Researcher: The target is a KTSC domain protein from Leptospira, possibly a single domain of it: MLIKTEFSAVDRTLERHFVTSPLIKAIGYDTETRTLEIEFHTDEILTYREISFDVYVTFMAAPSKAEFWQLYIK

The starting nanobody, numbered sequentially rather than by an antibody scheme, is: QVKLQESGGGLVQPGGSLRLSCASSVPLSRFLVMGWYRQAPGKQRELVAGIAKDGTTYYADSVKGRFTISRDDAKNTVFLQMNSLTTEDTAVYYCNAIEFVRGTPYRYWGQGTQVTVSS

Predicted structure:
């Protein structure tokens, strides 16, 4: 599922995808900047740089997004 | 023992098409994501396309609109249809599969198949 942030029309639009997780609402990735965005159900957004596309795809496939985030990204 | 075997590589002219196949020795349902990576001479291996068990697909920006990943669970095979090829697509293409065991990702690789795009 794809989320597109309207307010990012200034310079960049980073598309985020809804996920099923008690903590994480959506995850997005920009391949050019190697930047991962995590939107939480609290509406807080955390940004992680230097994340490979491979790590992003593995994250999206992980059975527990919260556990993967805590062990491999945070 | 998981084994992945690629086929379908070869020499093709710019603008041409190739279809890569990756046969798995085990059912594809075991893997949460499968994908194709490529490595050109002097470059790092990069993920080109991925497909999750639920059918969700992922593409590198450089191949979006030209490449299509798909899977056939009955044949234990993942495919990469490559259209509108350019010389920049020249690389060894590797099949990869990821399974999660208690939250830990485990990766399996094929031996690779060469794709060469040249006049």
């Amino acid at each position: 599922m794809l989320i597109k942030t309207e307010f990012s029309a200034v310079d960049r639009t980073l598309e985020r995808h809804f996920v099923t997780s008690p903590l994480i609402k959506a995850i997005g990735y920009d391949t050019e900047t190697r930047t991962l965005e995590i939107e939480f159900h609290t509406d807080e957004i955390l940004t992680y740089r230097e994340i490979s596309f491979d790590v992003y795809v593995t994250f999206m496939a992980a059975p527990s997004k919260a556990e993967f985030w805590q062990l491999y990204i945070k | 023992q998981v084994k992945l075997q690629e086929s379908g590589g070869g020499l093709v002219q710019p603008g041409g098409s190739l279809r890569l196949s990756c046969a798995s020795s085990v059912p594809l349902s075991r893997f949460l994501v499968m994908g194709w990576y490529r490595q050109a001479p002097g470059k790092q291996r990069e993920l080109v396309a991925g497909i999750a068990k639920d059918g969700t697909t992922y593409y590198a920006d450089s191949v979006k609109g030209r490449f299509t990943i798909s899977r056939d669970d009955a044949k234990n095979t993942v495919f990469l249809q490559m259209n509108s090829l350019t010389t920049e697509d020249t690389a060894v293409y590797y099949c990869n599969a990821i399974e999660f065991v208690r939250g830990t990702p485990y990766r399996y690789w094929g031996q690779g198949t060469q794709v060469t795009v040249s006049s």

Modeller: All structures and binding effects here are computational predictions, not experimental measurements.

Researcher: The first variant is G103L, in the binder's CDR3. The glycine only grazes target E67 and Y72. What does leucine do?

Modeller: It scores about level with the starting design, which remains the parent sequence. Leucine rests against target E67 and L71, and its backbone hydrogen-bonds to Y72, but these contacts bring no clear predicted gain.

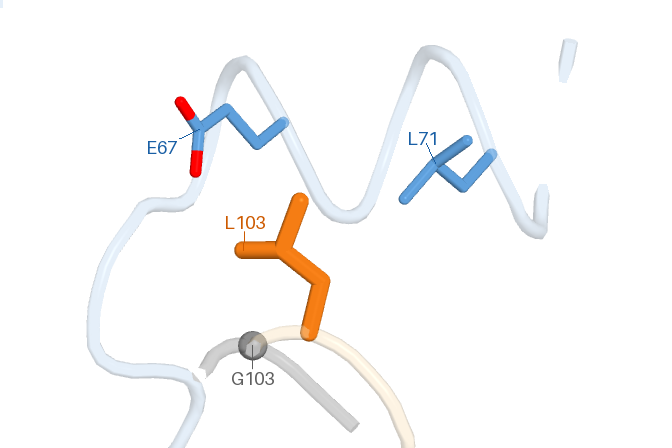
G103L beside target E67 and L71, with the old side chain gray, the new one orange and target residues blue. These views use one predicted model apiece and draw its polar contacts as dashes; the text counts only contacts that most of the models share.

Researcher: What about P105L, also in CDR3, where the proline lies against target Y72?

Modeller: Predicted affinity increases, and this becomes the parent sequence. Leucine reaches target T58 and F68 as well as Y72, to which its backbone hydrogen-bonds. Binder F100 shifts from T58 toward E67 and Y72, and G103 gains a backbone hydrogen bond to Y72. A longer nonpolar side chain probably fits this aromatic patch better.

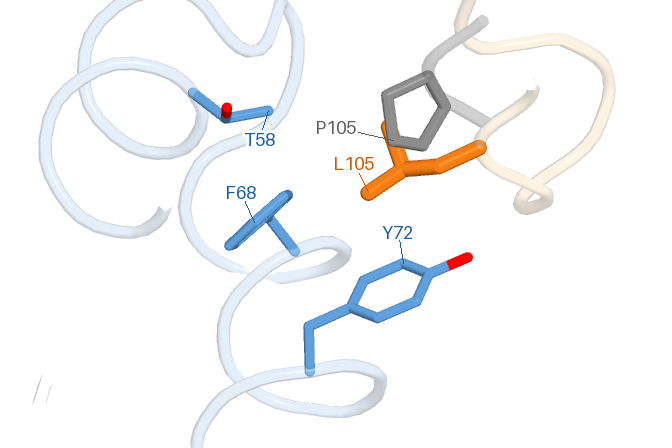
P105L with target T58, F68 and Y72.

Researcher: Binder G103 now has that hydrogen bond to Y72. How does G103K fare?

Modeller: The calculation shows no real preference, so glycine stays. Lysine keeps the bond and touches target E67 and L71, while binder F100 loses E67. Even beside a glutamate, the positive charge offers no apparent advantage.

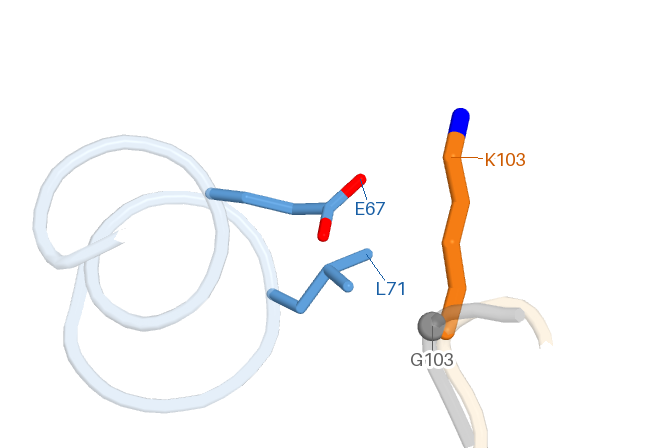
G103K with target E67 and L71.

Researcher: And L105V, replacing the leucine that touches target T58, F68 and Y72?

Modeller: It is predicted to bind more weakly, so leucine is kept. Valine holds Y72, including the hydrogen bond, but loses T58 and F68, although binder F100 picks up F68. Like proline, valine seems too short to span the patch.

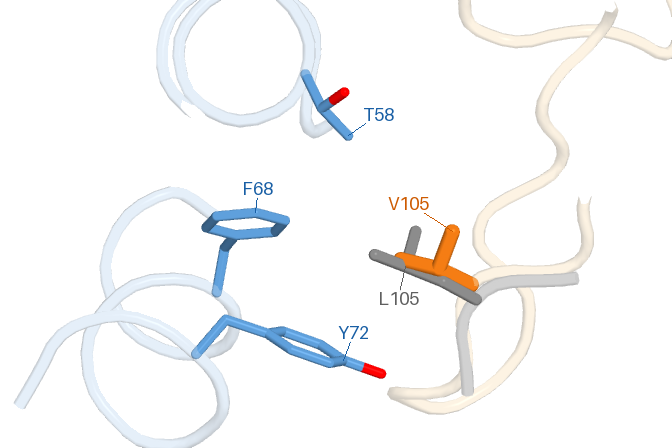
L105V with target T58, F68 and Y72.

Researcher: Next, Y58P and F100L come together. Binder Y58, in CDR2, sits against target V57 and M60, while F100 meets P63, E67 and Y72.

Modeller: The pair scores far below the parent sequence and is dropped. Proline touches target F53 and V57, leucine retains only P63, and binder Y37 loses its hydrogen bond to target D54. Removing both aromatic rings probably strips away useful packing, but this variant cannot divide the blame.

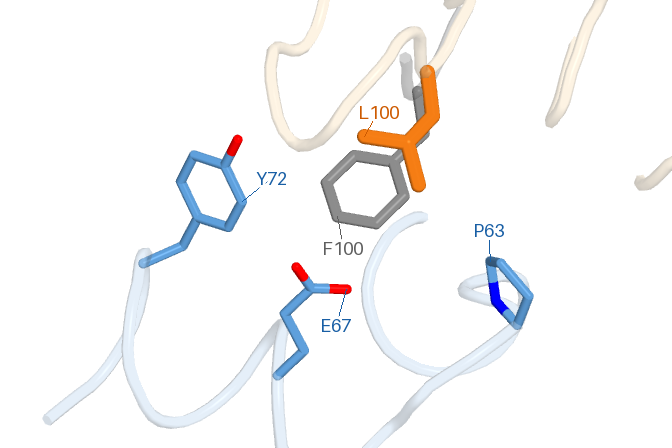
F100L with target P63, E67 and Y72.

Researcher: Binder A52, in CDR2, just brushes target A61. What happens with A52L?

Modeller: Predicted affinity is essentially unchanged, and alanine stays. Leucine makes fuller contact with A61, while binder L32 gains target P63 and binder Y58 gains target Y56. There appears to be room for bulk here, but little reward.

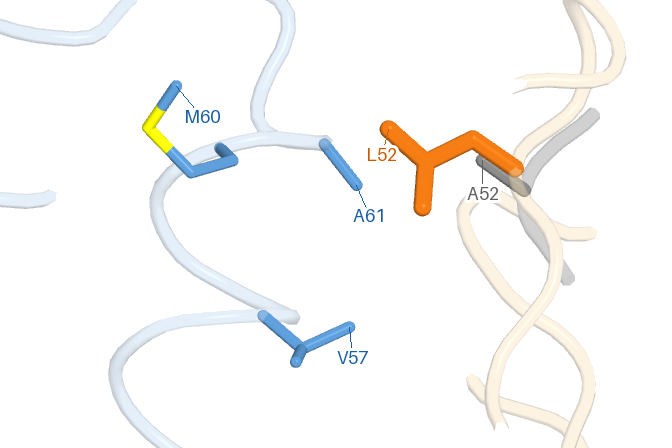
A52L with target V57, M60 and A61.

Researcher: How about Y59F, where the CDR2 tyrosine has only a glancing contact with target F53?

Modeller: It scores much the same, so the parent sequence stands. Phenylalanine is just as peripheral to F53, suggesting that the hydroxyl contributes little.

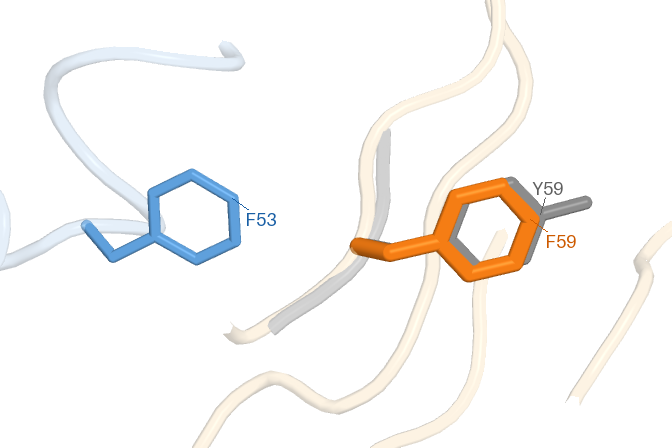
Y59F with target F53.

Researcher: And Y59W, putting a larger ring in place of that lightly touching tyrosine?

Modeller: That is disfavored by the calculation and is not kept. Tryptophan still only skims target F53, so the contacts do not explain the drop.

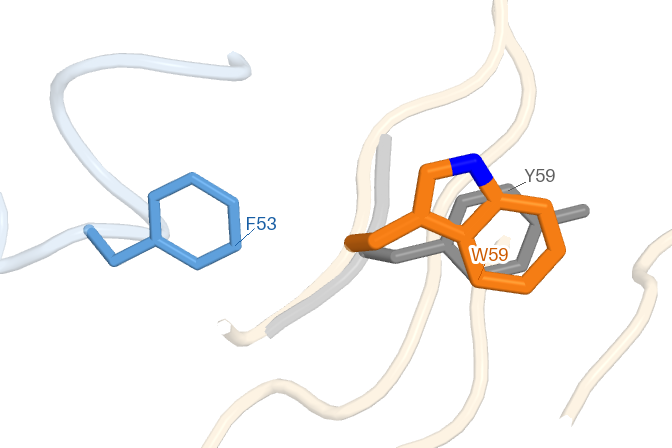
Y59W with target F53.

Researcher: The next variant combines V33L and F100W. Binder V33, in CDR1, lightly touches target V57, T58 and A61, and F100 lies against P63, E67 and Y72.

Modeller: It is expected to be a stronger binder, and both mutations enter the parent sequence. Leucine settles against target V57 and A61. Tryptophan keeps E67 and Y72 and trades P63 for F68, which binder L105 gives up. The larger side chains plausibly cover this helical surface better, though neither can take the credit alone.

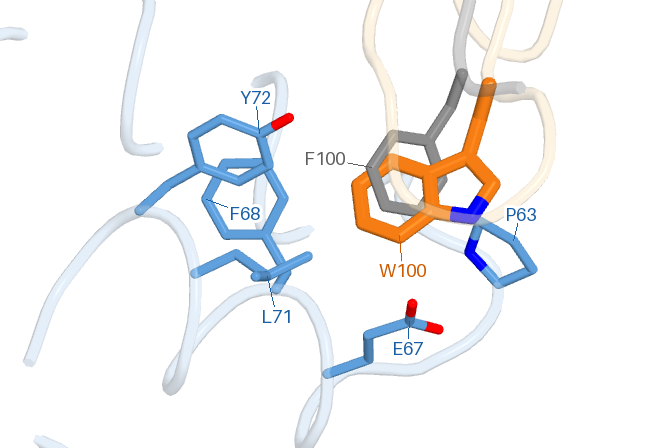
F100W with target P63, E67, F68, L71 and Y72.

Researcher: What of L33F with Y59F? Binder L33 rests on target V57 and A61, and Y59 is still at the fringe of F53.

Modeller: Predicted affinity decreases, so neither is adopted. Both positions keep their partners, but binder framework residue L47 loses contact with target D54. Since Y59F alone was neutral earlier, L33F is the likelier cause, perhaps because a rigid ring fits less comfortably than leucine.

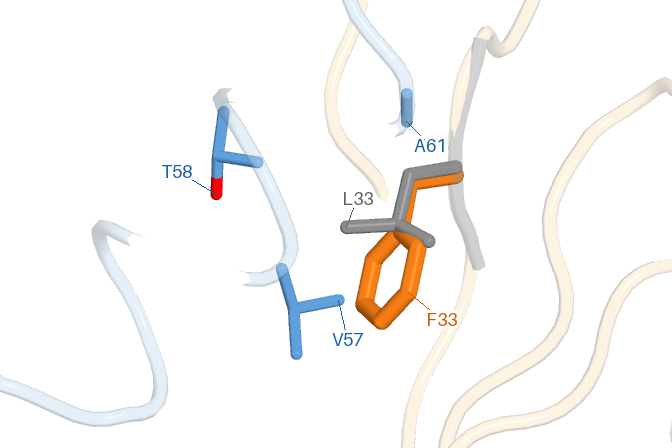
L33F with target V57, T58 and A61.

Researcher: Y58K changes only the binder tyrosine lying against target V57 and M60. How does it compare?

Modeller: It scores below the parent sequence, and tyrosine stays. Lysine keeps V57 but loses M60. A flexible, charged chain is probably a poor substitute for a broad ring on these hydrophobic residues.

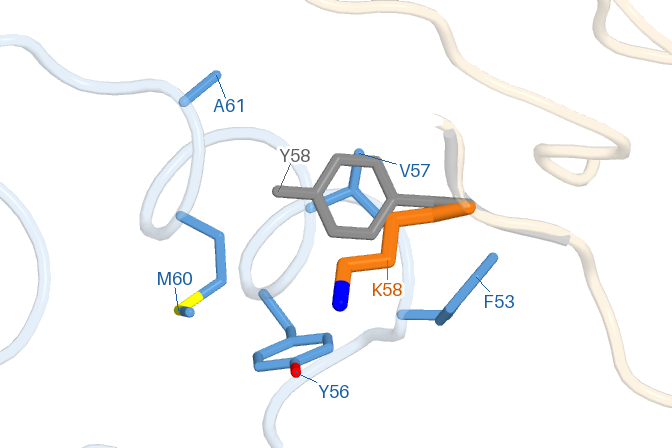
Y58K with target F53, Y56, V57, M60 and A61.

Researcher: Now take Y58P with Y59G, removing both the ring on target V57 and M60 and the one grazing F53.

Modeller: This variant is expected to be a weaker binder and is set aside. Proline still touches V57 and M60, and glycine lies loosely near target F53, Y56 and V57. Binder S62 gains target F53 and W100 gains A62, but binder D61 loses its hydrogen bond to target T31. The pair may reshape the backbone and shift the binder, though their effects cannot be separated.

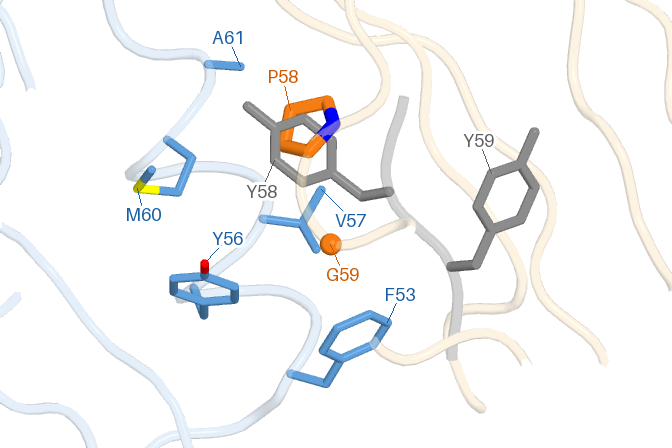
Y58P and Y59G with target F53, Y56, V57, M60 and A61, the old binder laid onto the new pose.

Researcher: Binder W100 contacts target E67, F68 and Y72. What does W100K give?

Modeller: Predicted affinity falls sharply, and tryptophan is retained. The calculation cannot place this variant reliably on the target, so there are no new contacts to describe. Presumably, possible pairing with E67 cannot replace a large aromatic surface.

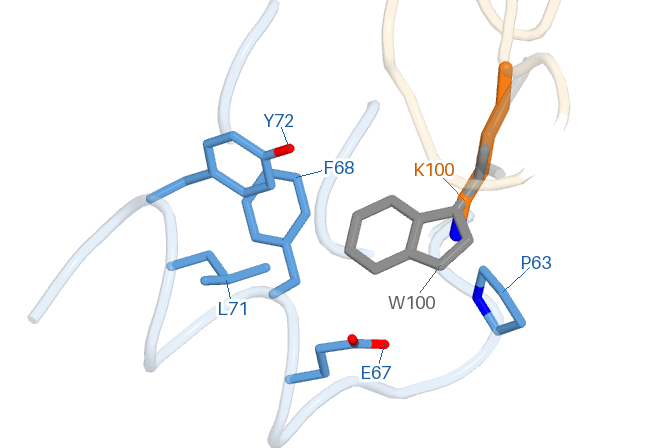
W100K with target P63, E67, F68, L71 and Y72.

Researcher: And L33V together with Y58V? Binder L33 touches target V57 and A61, and Y58 touches V57 and M60.

Modeller: The pair is predicted to bind far more weakly and is discarded. V33 makes only faint contact with target V57, T58 and A61, while V58 trades M60 for F53. Binder W100 gains A62 but loses Y72. Shrinking both side chains likely leaves the helix around V57 poorly covered, with each mutation's share unknown.

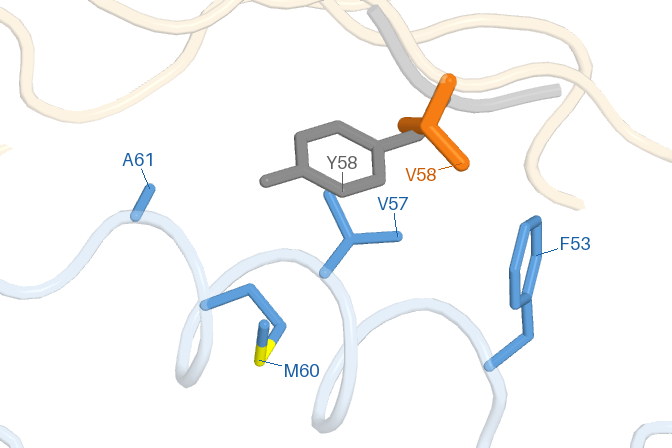
Y58V with target F53, V57, M60 and A61.

Researcher: What if Y58E puts an acid in place of the ring against target V57 and M60?

Modeller: It is strongly disfavored by the calculation, so the parent sequence is unchanged. No trustworthy bound arrangement emerges. Burying a carboxylate against hydrophobic residues would be costly, and the lysine result also suggests that charge is unwelcome here.

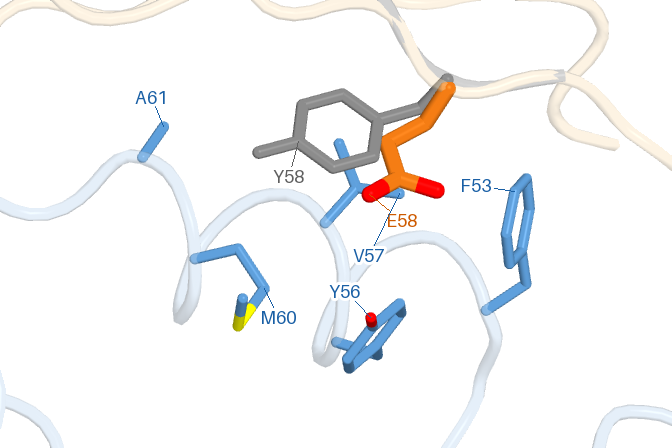
Y58E laid onto the earlier design's pose, with target F53, Y56, V57, M60 and A61.

Researcher: Then there is L32N in CDR1, where the leucine lies against target A61 and A62.

Modeller: It scores above the parent sequence and is carried forward. Asparagine itself only brushes target A61 and P63. Binder W100 gains T58, A61 and A62 while releasing E67 and Y72, and G103 loses its hydrogen bond to Y72. The benefit may be indirect, with leucine's removal letting tryptophan settle into the space beside A61 and A62.

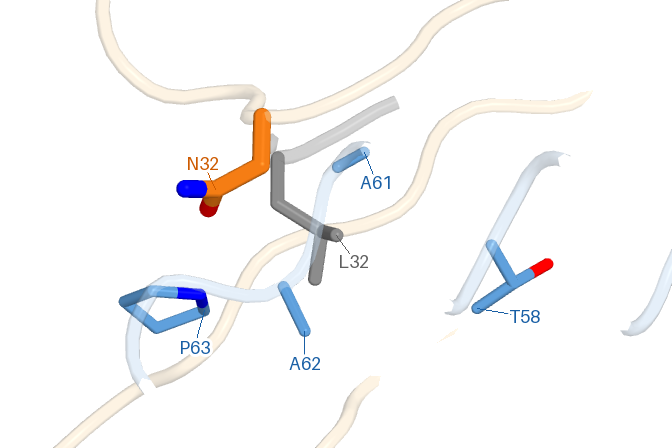
L32N with target T58, A61, A62 and P63.

Researcher: Which design comes out best overall?

Modeller: That last one, carrying L32N, V33L, F100W and P105L. It scores far above the starting design, and its interface is predicted with confidence. Its sequence is: QVKLQESGGGLVQPGGSLRLSCASSVPLSRFNLMGWYRQAPGKQRELVAGIAKDGTTYYADSVKGRFTISRDDAKNTVFLQMNSLTTEDTAVYYCNAIEWVRGTLYRYWGQGTQVTVSS

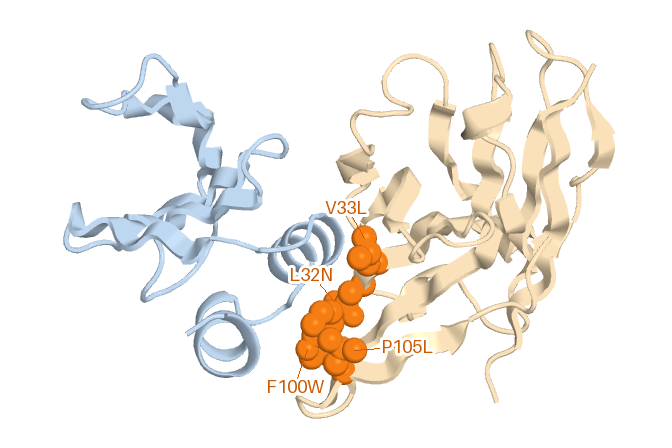
The final complex, with the target pale blue, the binder pale orange and side chains that differ from the start as orange spheres.

Researcher: So what does this target want from a binder?

Modeller: The predictions favor well-fitted hydrophobic cover of the target surface from F53 to F68. Binder position 100 suits a large aromatic, with tryptophan spanning target T58, A61, A62, P63 and F68. Position 58 favors tyrosine against V57 and M60, and position 33 appears to suit leucine against V57 and A61, though it only ever changed alongside another position. Asparagine beats leucine at 32, perhaps by making room for W100. Leucine beats proline and valine at 105, although it is not among the final model's main contacts.

Around these, binder L47 meets target F53, D54 and V57, and Y37 meets D54. Binder D61 hydrogen-bonds to target T31, and R107 to T58. None of these binder residues was varied, so their preferences are untested.

The calculations argue against charge at binder position 58, lysine at 100, tryptophan at 59 and probably phenylalanine at 33. Every variant that shrinks the ring at 58 or 100 also scores lower. Larger side chains at 52 and 103 add contacts without a clear predicted benefit.